Side-chain changes in a minibinder against an MmcQ/YjbR family DNA-binding protein

The target is an MmcQ/YjbR family DNA-binding protein with this sequence: MADRPARPADVHEIAASMPHTTKVEGPKGNAIYQVGGKSFVYFRTPQPDAADPDTGERYPDVIMIWVGSEEDKLALLQDPRSLFFTTDRFTDHPSILLRASRIGGIGVTELTELIQDAWLAQASKRRAQRWLDEQPSASAAPTPRE

The starting design is a minibinder of 74 residues: SISIAEFRAERTPRAARLLAGPPSLEEGAAFLRARLAELGGFPSFDSDDDEAGNRDQLAIFITELLTHLEEELQ

The two are predicted to dock like this:
């Protein structure tokens, strides 16, 4: 069976499943998932940096997901599916953006790995290593989405 | 830590602000702009200290809150 398309609810479920994760709320009640006070998934409110370039309408559904390296960010930005983006505000920031309305362009397995990598990037080194040690396989290997 | 007696004193800066009421939207926005400036922007890939994650979340939160306050000021 091929991997099913991801849904926005999967982001909440996967992020909340990670150890030591706290859900907090942004200015409009928007969900933010943190480990040790560091955000790894942030449901953004509409912001001027993330808007339709033709109409100026701010995207209502941007999800920010942290990344562990500049190389990983660049690879996602160059993905031919064009689901991942960044903005002038976040060019050098260790994050990648995607829209909830387009999340079905990736499978739930790929989304799971993306969010696990975000958590690993923001967790303390001890917590990250413990999580990696507890996995039944070499989950620290390059992502299978290649 | 700060004593409970200090929080009860009506002359503390916190107590004075509560008695004076909430700041205007303009005052609130100015305060948040100053806080954002003090944070020095968003962390980069090179920011690896313990405080970078806290600054990161706070900078993003303040930026979003400012957007919504500025909409109300229109």
């Amino acid at each position: 069976m091929a991997d099913r398309p991801a849904r926005p609810a999967d982001v909440h479920e996967i992020a909340a499943s990670m150890p030591h994760t706290t859900k907090v709320e942004g200015p409009k009640g928007n969900a933010i998932y943190q480990v040790g006070g560091k955000s790894f998934v942030y449901f953004r409110t509409p912001q001027p940096d993330a808007a339709d370039p033709d109409t100026g309408e701010r995207y209502p559904d941007v999800i920010m997901i942290w990344v562990g390296s500049e190389e990983d960010k660049l690879a996602l930005l160059q993905d031919p599916r064009s689901l991942f983006f960044t903005t002038d505000r976040f060019t050098d920031h260790p994050s990648i953006l995607l829209r909830a309305s387009r999340i079905g362009g990736i499978g739930v397995t790929e989304l799971t790995e993306l969010i696990q990598d975000a958590w690993l990037a923001q967790a303390s080194k001890r917590r990250a290593q413990r999580w990696l040690d507890e996995q039944p396989s070499a989950s620290a290997a390059p992502t299978p989405r290649e | 830590s700060i004593s409970i007696a200090e929080f009860r004193a009506e002359r503390t800066p916190r107590a004075a602000r509560l008695l004076a009421g909430p700041p205007s939207l303009e005052e609130g926005a100015a305060f948040l702009r100053a806080r954002l400036a003090e944070l020095g922007g968003f962390p980069s890939f090179d920011s690896d200290d313990d405080e970078a994650g806290n600054r990161d979340q706070l900078a993003i939160f303040i930026t979003e809150l400012l957007t919504h306050l500025e909409e109300e000021l229109q």

All structures and binding effects described here are computed predictions, and none has been measured.

The first variant, P43S/F61I/E64S, is predicted to bind far worse than the starting design. In that design, binder Glu64 on the fourth helix hydrogen-bonds to target Asn30, Tyr42 and Thr45, while nearby Phe61 rests on target Gly26 and Pro27. Binder Pro43, in a loop, makes only marginal contact. Serine is probably too short to span the glutamate's partners, and isoleucine lacks the flat ring, but the variant has no reliable docked structure in which to check either idea.

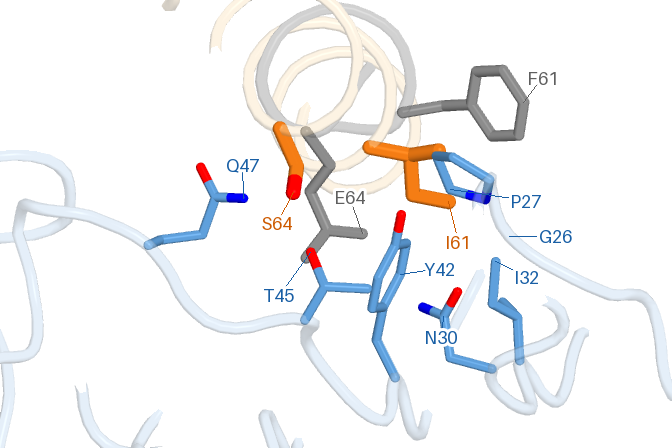
E64S and F61I, laid onto the earlier pose, with old side chains in gray, new ones in orange and target residues, including Pro27, Asn30, Tyr42 and Thr45, in blue. The close-ups each come from a single predicted structure, whose polar contacts are dashed; some don't hold up in repeat predictions, and the text doesn't count them.

With P43H/E64N, computed binding also goes down sharply, and the binder's placement is uncertain. Asparagine at binder position 64 can still form hydrogen bonds, but it is shorter than glutamate and uncharged, so it may be unable to engage target Asn30, Tyr42 and Thr45 together. The histidine in the loop could also contribute.

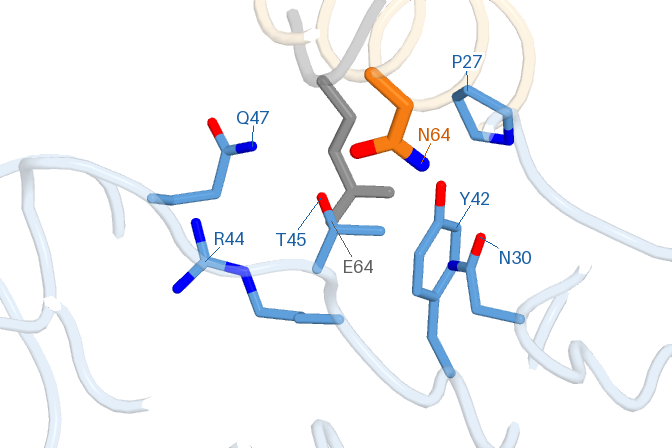
E64N, laid onto the earlier pose, near target Asn30, Tyr42, Arg44 and Thr45.

E64Q/T67A is a much poorer predicted binder, again without a dependable pose. Glutamine keeps the reach of binder Glu64 but replaces its carboxylate with a neutral amide, which suggests that length alone is not enough. However, alanine also removes the hydroxyl of binder Thr67, a residue that hydrogen-bonds to target Gln47, so the two losses cannot be separated.

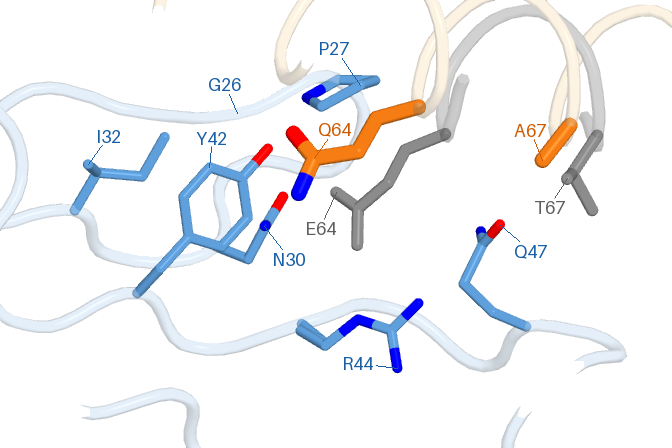
E64Q and T67A, laid onto the earlier pose, near target Asn30, Tyr42, Arg44 and Gln47.

The modelled interface deteriorates severely with F45I/T67K. Binder Phe45 extends from a loop to lie against target Val67, Ser69, Glu70, Lys73 and the stretch from Asp92 to Pro94. Isoleucine would probably cover less of that broad patch, and a long lysine may not reproduce the bond from binder Thr67 to target Gln47. The new contacts cannot be assigned with confidence.

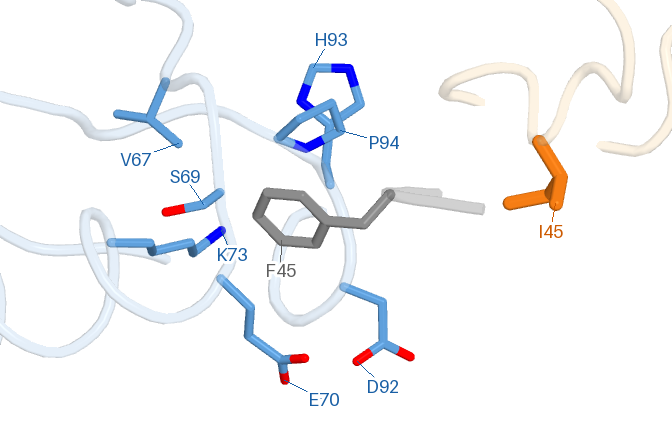
F45I, laid onto the earlier pose, among target Val67, Glu70, Lys73, His93 and Pro94.

T67S/H68D is predicted to bind worse. Before the change, binder Thr67 meets target Gln47, and binder His68 lies against target Lys28 and hydrogen-bonds to target Thr45. Serine keeps the hydroxyl but loses a methyl group, while aspartate replaces a ring with a negative charge. With no trustworthy pose, the contacts do not show which change is responsible.

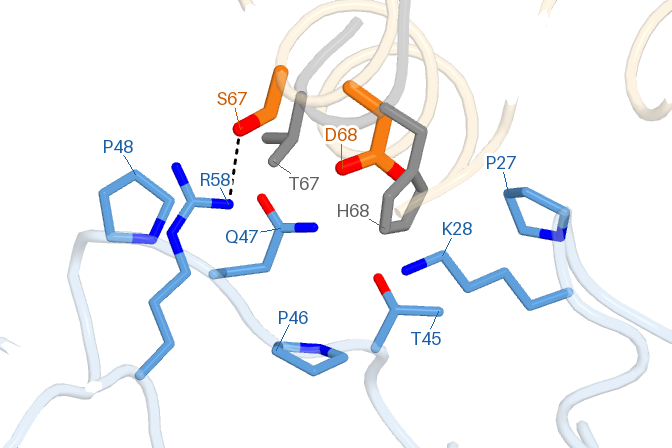
T67S and H68D near target Lys28, Thr45, Gln47 and Arg58.

Computed binding falls a long way with G53D/I60T, and no clear binding arrangement emerges. Binder Ile60 sits against the aromatic rings of target Tyr42 and Trp66, where a smaller, more polar threonine would plausibly fit less well. Binder Gly53, on the same helix, only grazes target Lys38, and the effect of an aspartate there is unresolved.

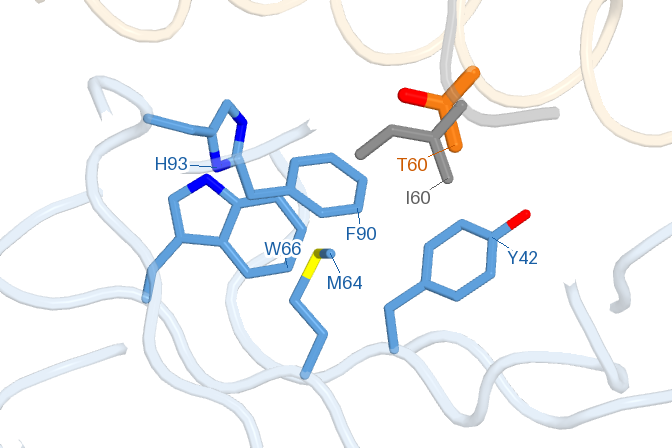
I60T, laid onto the earlier pose, beside target Tyr42, Met64, Trp66 and Phe90.

G53Q/E71D is predicted to bind much more weakly. It adds a sizeable side chain at binder Gly53 and shortens binder Glu71, which forms a salt bridge with target Arg58. Aspartate retains the charge needed for that bridge, so the glutamine may be the costlier change, but the pose is too uncertain to establish this.

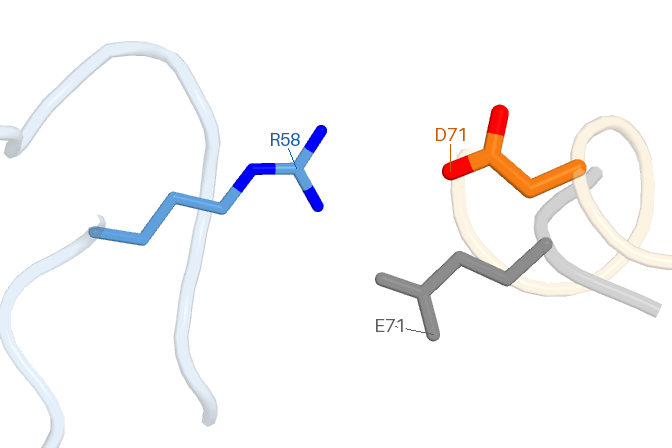
E71D, laid onto the earlier pose, opposite target Arg58.

T12S/F45Y/F61P is a poorer predicted binder. Binder Tyr45 stays on the patch that phenylalanine occupies but loses target Val67 and Lys73. Binder Pro61 gives up the ring's packing against target Gly26 and Pro27, and binder Glu64 also loses touch with Pro27. Proline lacks a backbone amide hydrogen and may distort the helix as well. Binder position 12 has no stable target contact with either side chain in this setting.

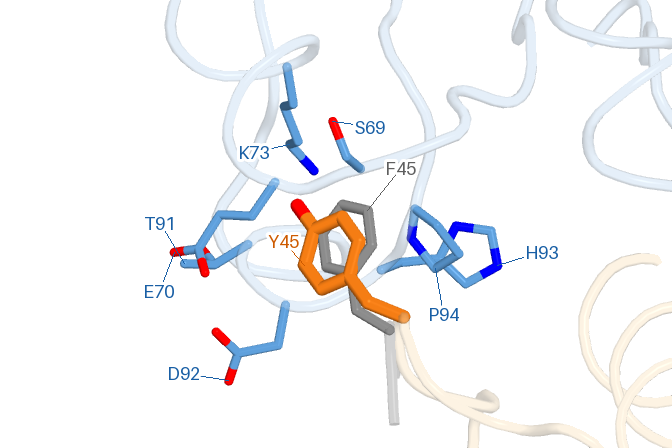
F45Y beside target Ser69, Glu70, Lys73, His93 and Pro94.

With I60F/L65R/H68F, the modelled interface deteriorates greatly and the binder has no well-defined position. Phenylalanine may be too bulky where binder Ile60 meets target Tyr42 and Trp66. Arginine puts a charge where binder Leu65 covers the nonpolar ring of target Pro27, and Phe68 cannot reproduce the histidine's hydrogen bond to target Thr45. Any of these could account for the loss.

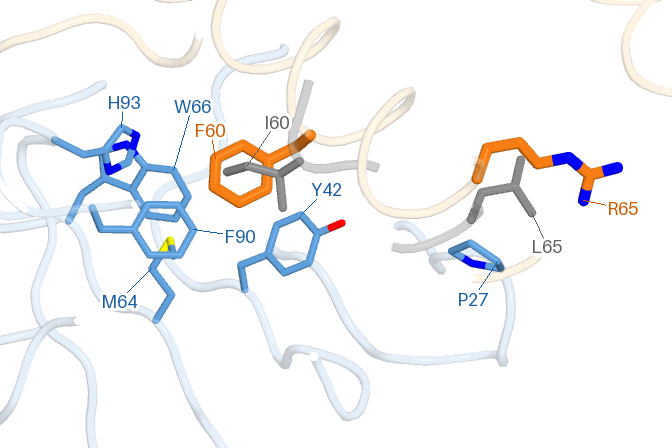
I60F and L65R with target Pro27, Tyr42, Met64 and Trp66.

F42M/E64I is predicted to bind far worse, with no reliable pose. Isoleucine at binder position 64 has no polar side-chain atoms to offer the glutamate's hydrogen-bond partners. Methionine also removes the ring that binder Phe42 lays against target Arg89, Phe90 and His93, so two separate patches are probably weakened.

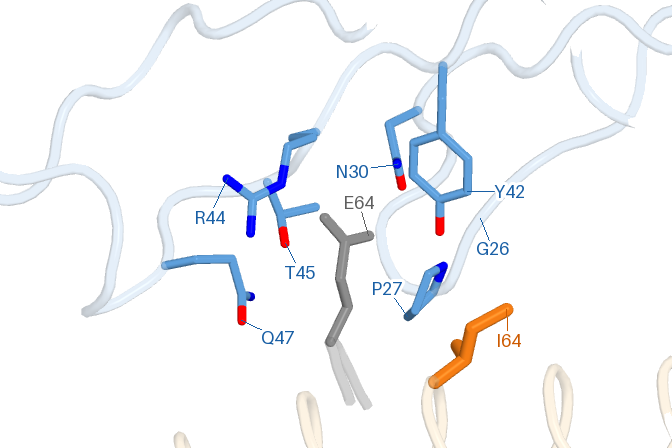
E64I, laid onto the earlier pose, near target Asn30, Tyr42, Arg44 and Thr45.

Computed binding goes down with G53E/D56S, so the starting design remains the current lead. Binder Glu53 gains contact with target Lys38 and hydrogen bonds to target Trp66 and Gln122, and binder Asp50 forms a salt bridge with Lys38. In exchange, binder Ser56 keeps only the bond to target His93, losing the aspartate's bond to Trp66 and its packing against both rings. Binder Glu64 also loses its bond to target Tyr42. The added contacts apparently do not compensate.

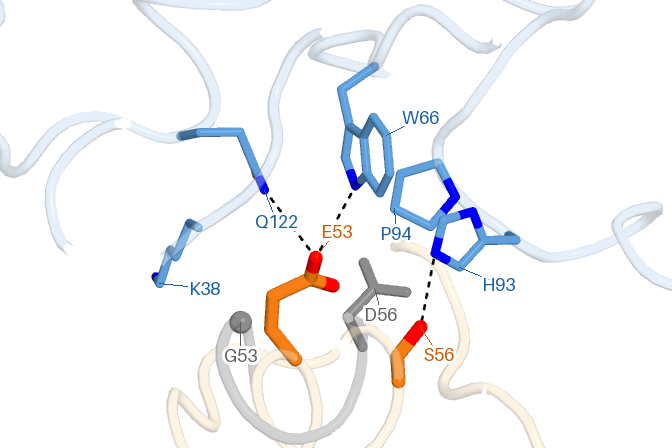
G53E and D56S with target Lys38, Trp66, His93 and Gln122.

P43A/N54R is predicted to bind far better and becomes the current lead. Binder Asn54 only brushes target Gly37, whereas the longer arginine lies against it and hydrogen-bonds to the backbone of target Gly36. A glycine-rich loop leaves its backbone accessible, which should suit a long hydrogen-bond donor. The salt bridge from binder Asp50 to target Lys38 appears here too, while binder Asp56 loses its bond to target Trp66. Binder Ala43 is as peripheral as the proline, so the contacts point toward the arginine, although neither change is tested alone.

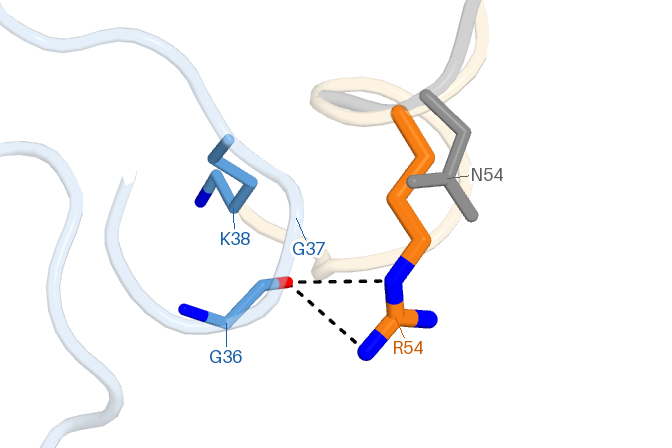
N54R beside target Gly36, Gly37 and Lys38.

With Q57D/H68D, the modelled interface improves, and both changes are carried forward. In the preceding lead, binder Gln57 hardly engages the target, but Asp57 hydrogen-bonds to Gln34 and Ser39 on the target's strands. Binder Asp68 trades the histidine's bond to target Thr45 for a salt bridge with target Lys28. Both carboxylates thus find complementary partners. Elsewhere, binder Thr12 now touches target Glu25 and bonds to the backbone of Gly26, although binder Arg11 comes near the like charge of Lys28 and binder Glu64 loses contact with target Gln47. H68D also occurs in the poorer T67S/H68D variant, so its own contribution remains uncertain.

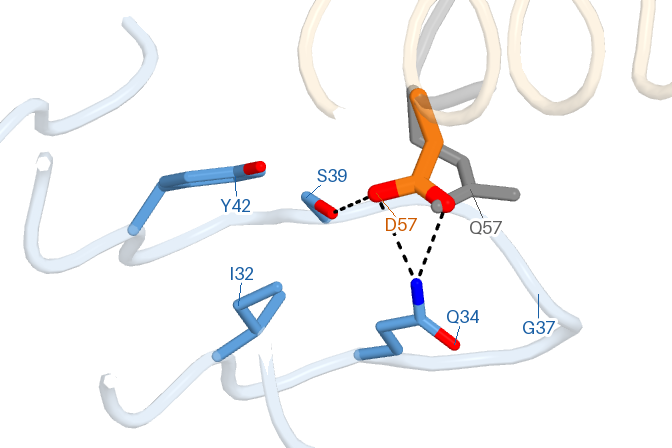
Q57D with target Gln34, Gly37, Ser39 and Tyr42.

A43E/D49E is a much poorer predicted binder than the current lead and cannot be placed reliably. Both binder positions are in loops at the edge of the interface, Ala43 near target Asp92 to Pro94 and Asp49 near target Lys38. A new negative charge close to Asp92 might be repelled, but such light contacts do not explain so large a loss.

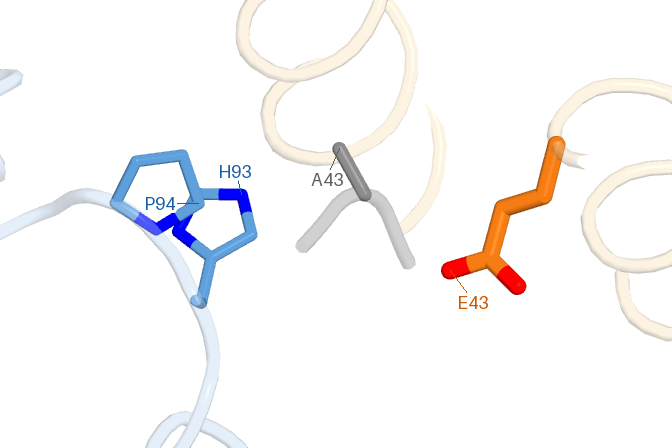
A43E, laid onto the earlier pose, near target His93 and Pro94.

T12Y/F61L is predicted to bind much more weakly. In the current lead, binder Thr12 fits against target Glu25 and Pro27 and hydrogen-bonds to the backbone of Gly26 and Pro27. Tyrosine keeps only the packing against Pro27, probably because its hydroxyl lies too far out. Binder Leu61 merely skims the surface that phenylalanine covers. Binder Glu64 also loses its bond to target Asn30, and binder Phe45 its contact with target Asp92.

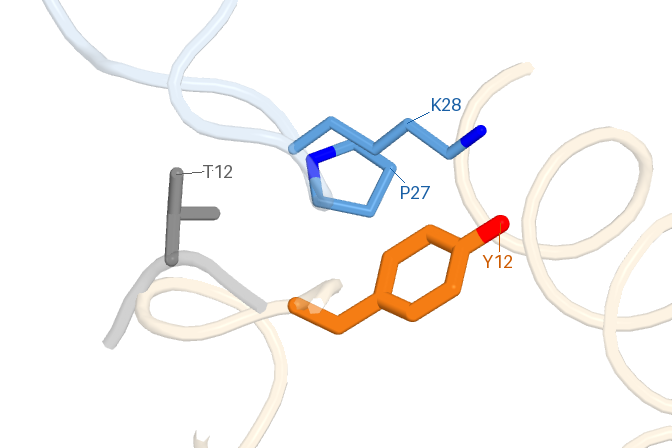
T12Y near target Pro27 and Lys28, with the old binder laid onto the new pose.

Computed binding is essentially unchanged with T12S/T63I/E71D, and the variant is not kept. Binder Ser12 preserves hydrogen bonds to the backbone of target Gly26 and Pro27, and binder Asp71 still pairs with target Arg58. Binder Ile63 adds contact with target Arg89, while binder Phe45 exchanges target Asp92 for Gly68. The changes may each be neutral, or their effects may cancel.

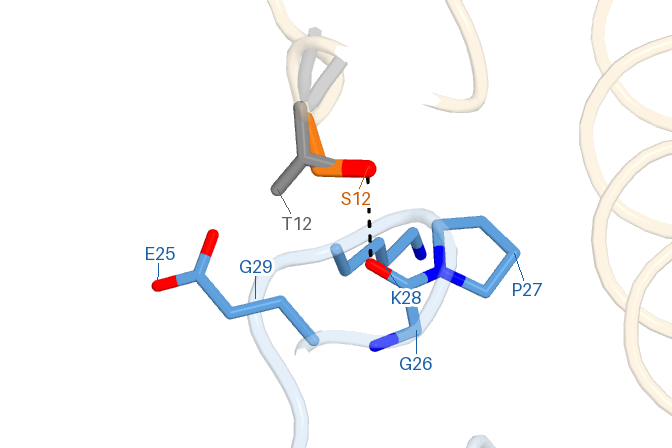
T12S beside target Glu25, Gly26, Pro27 and Lys28.

The modelled interface deteriorates sharply with T12A/D50G. Binder Ala12 has no hydroxyl and no lasting contact with the target, and binder Ala15 also comes away from target Pro27. Glycine removes the salt bridge between binder Asp50 and target Lys38 and may loosen the fourth helix. Binder Asp57 engages target Ser39 more closely, but apparently not enough to offset these losses.

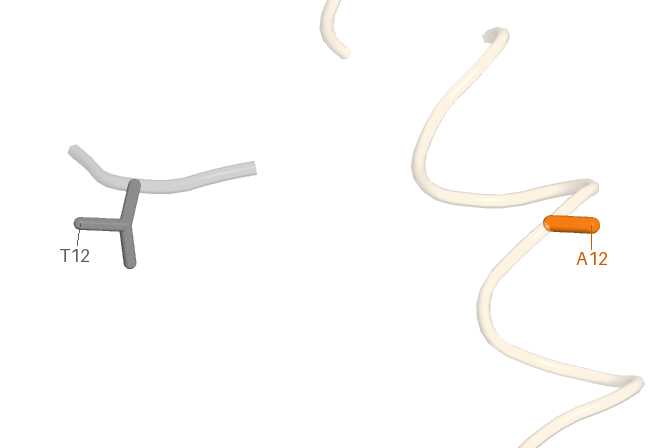
T12A, with the old binder laid onto the new pose and no target residue close enough to be drawn.

T12S/P23D/E71D is predicted to bind more tightly and becomes the current lead. Binder Ser12 again holds the backbone of target Gly26 and Pro27, binder Asp71 keeps the bridge to target Arg58, and binder Glu64 regains contact with target Gln47. This variant differs from the neutral T12S/T63I/E71D only in having Asp23 and retaining Thr63. Binder position 23 lies in a loop with no persistent target contact before or after, so any effect it has is probably indirect, and the contacts do not clearly explain the gain.

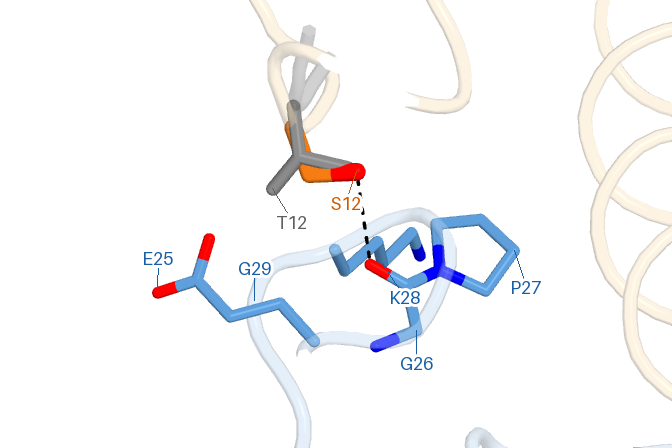
T12S with the target stretch from Glu25 to Gly29.

F42G/T63R/E64R is predicted to bind far worse and yields no dependable pose. Glycine removes the binder ring that rests on target Arg89 and Phe90, and binder Arg63 introduces a positive charge near Arg89. At binder position 64, a bulky hydrogen-bond donor replaces the acceptor that serves target Asn30, Tyr42 and Thr45. All three changes are plausibly harmful.

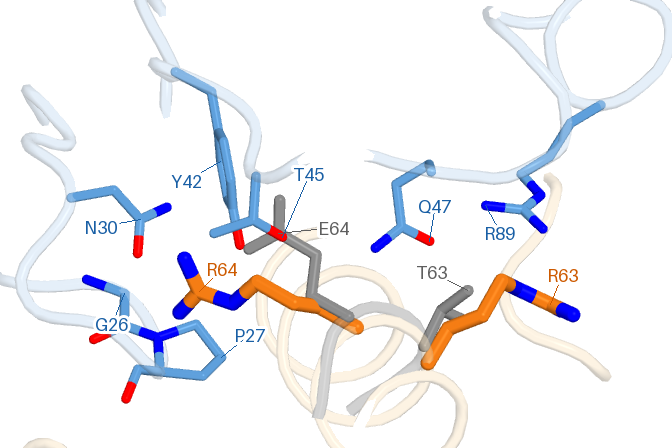
E64R and T63R, laid onto the earlier pose, near target Asn30, Tyr42, Thr45 and Arg89.

The best design overall carries T12S/P23D/P43A/N54R/Q57D/H68D/E71D. It has a confidently modelled interface and is predicted to bind far better than the starting design.

Its sequence is: SISIAEFRAERSPRAARLLAGPDSLEEGAAFLRARLAELGGFASFDSDDDEAGRRDDLAIFITELLTDLEDELQ

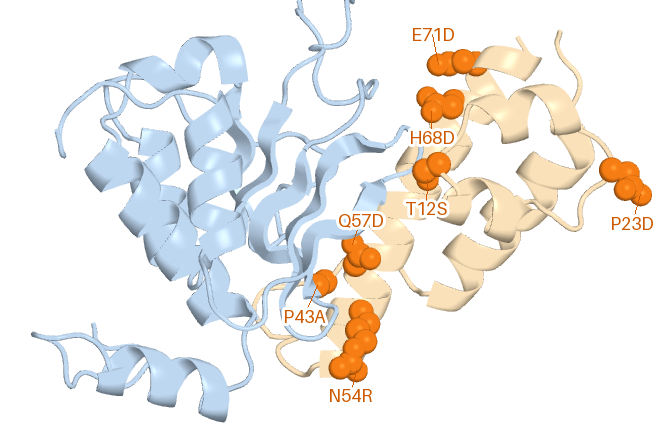
The whole final complex, with the target in pale blue, the binder in pale orange and the side chains that differ from the start as orange spheres.

The predictions favor a binder whose fourth helix presents a glutamate at position 64 to target Asn30, Tyr42 and Thr45. Every variant with serine, asparagine, glutamine, isoleucine or arginine there is a far poorer predicted binder, although each carries other changes too. The favored nonpolar contacts are binder Ile60 against target Tyr42 and Trp66, and binder Phe61 and Leu65 over target Pro27. From the binder's loop, Phe42 covers target Arg89 and Phe90, and Phe45 fills the patch around target Val67, Lys73 and Pro94.

Around these, the predictions favor polar side chains matched to local partners. Binder Arg54 reaches the backbone of target Gly36, Asp57 bonds to target Gln34 and Ser39, Asp56 to target His93 and Thr67 to target Gln47. Acidic residues at binder positions 50, 68 and 71 face target Lys38, Lys28 and Arg58 respectively, with either acid serving at 71. Binder position 12 suits a small hydroxyl side chain, serine or threonine, against the backbone of target Gly26 and Pro27.

On the evidence of these combined changes, the predictions argue against replacing the binder's Glu64, Ile60 or interface phenylalanines, putting proline in the fourth helix, or making position 12 bulky or nonpolar. They also favor keeping binder positions 43 and 53 as alanine and glycine, even though neither makes much contact with the target.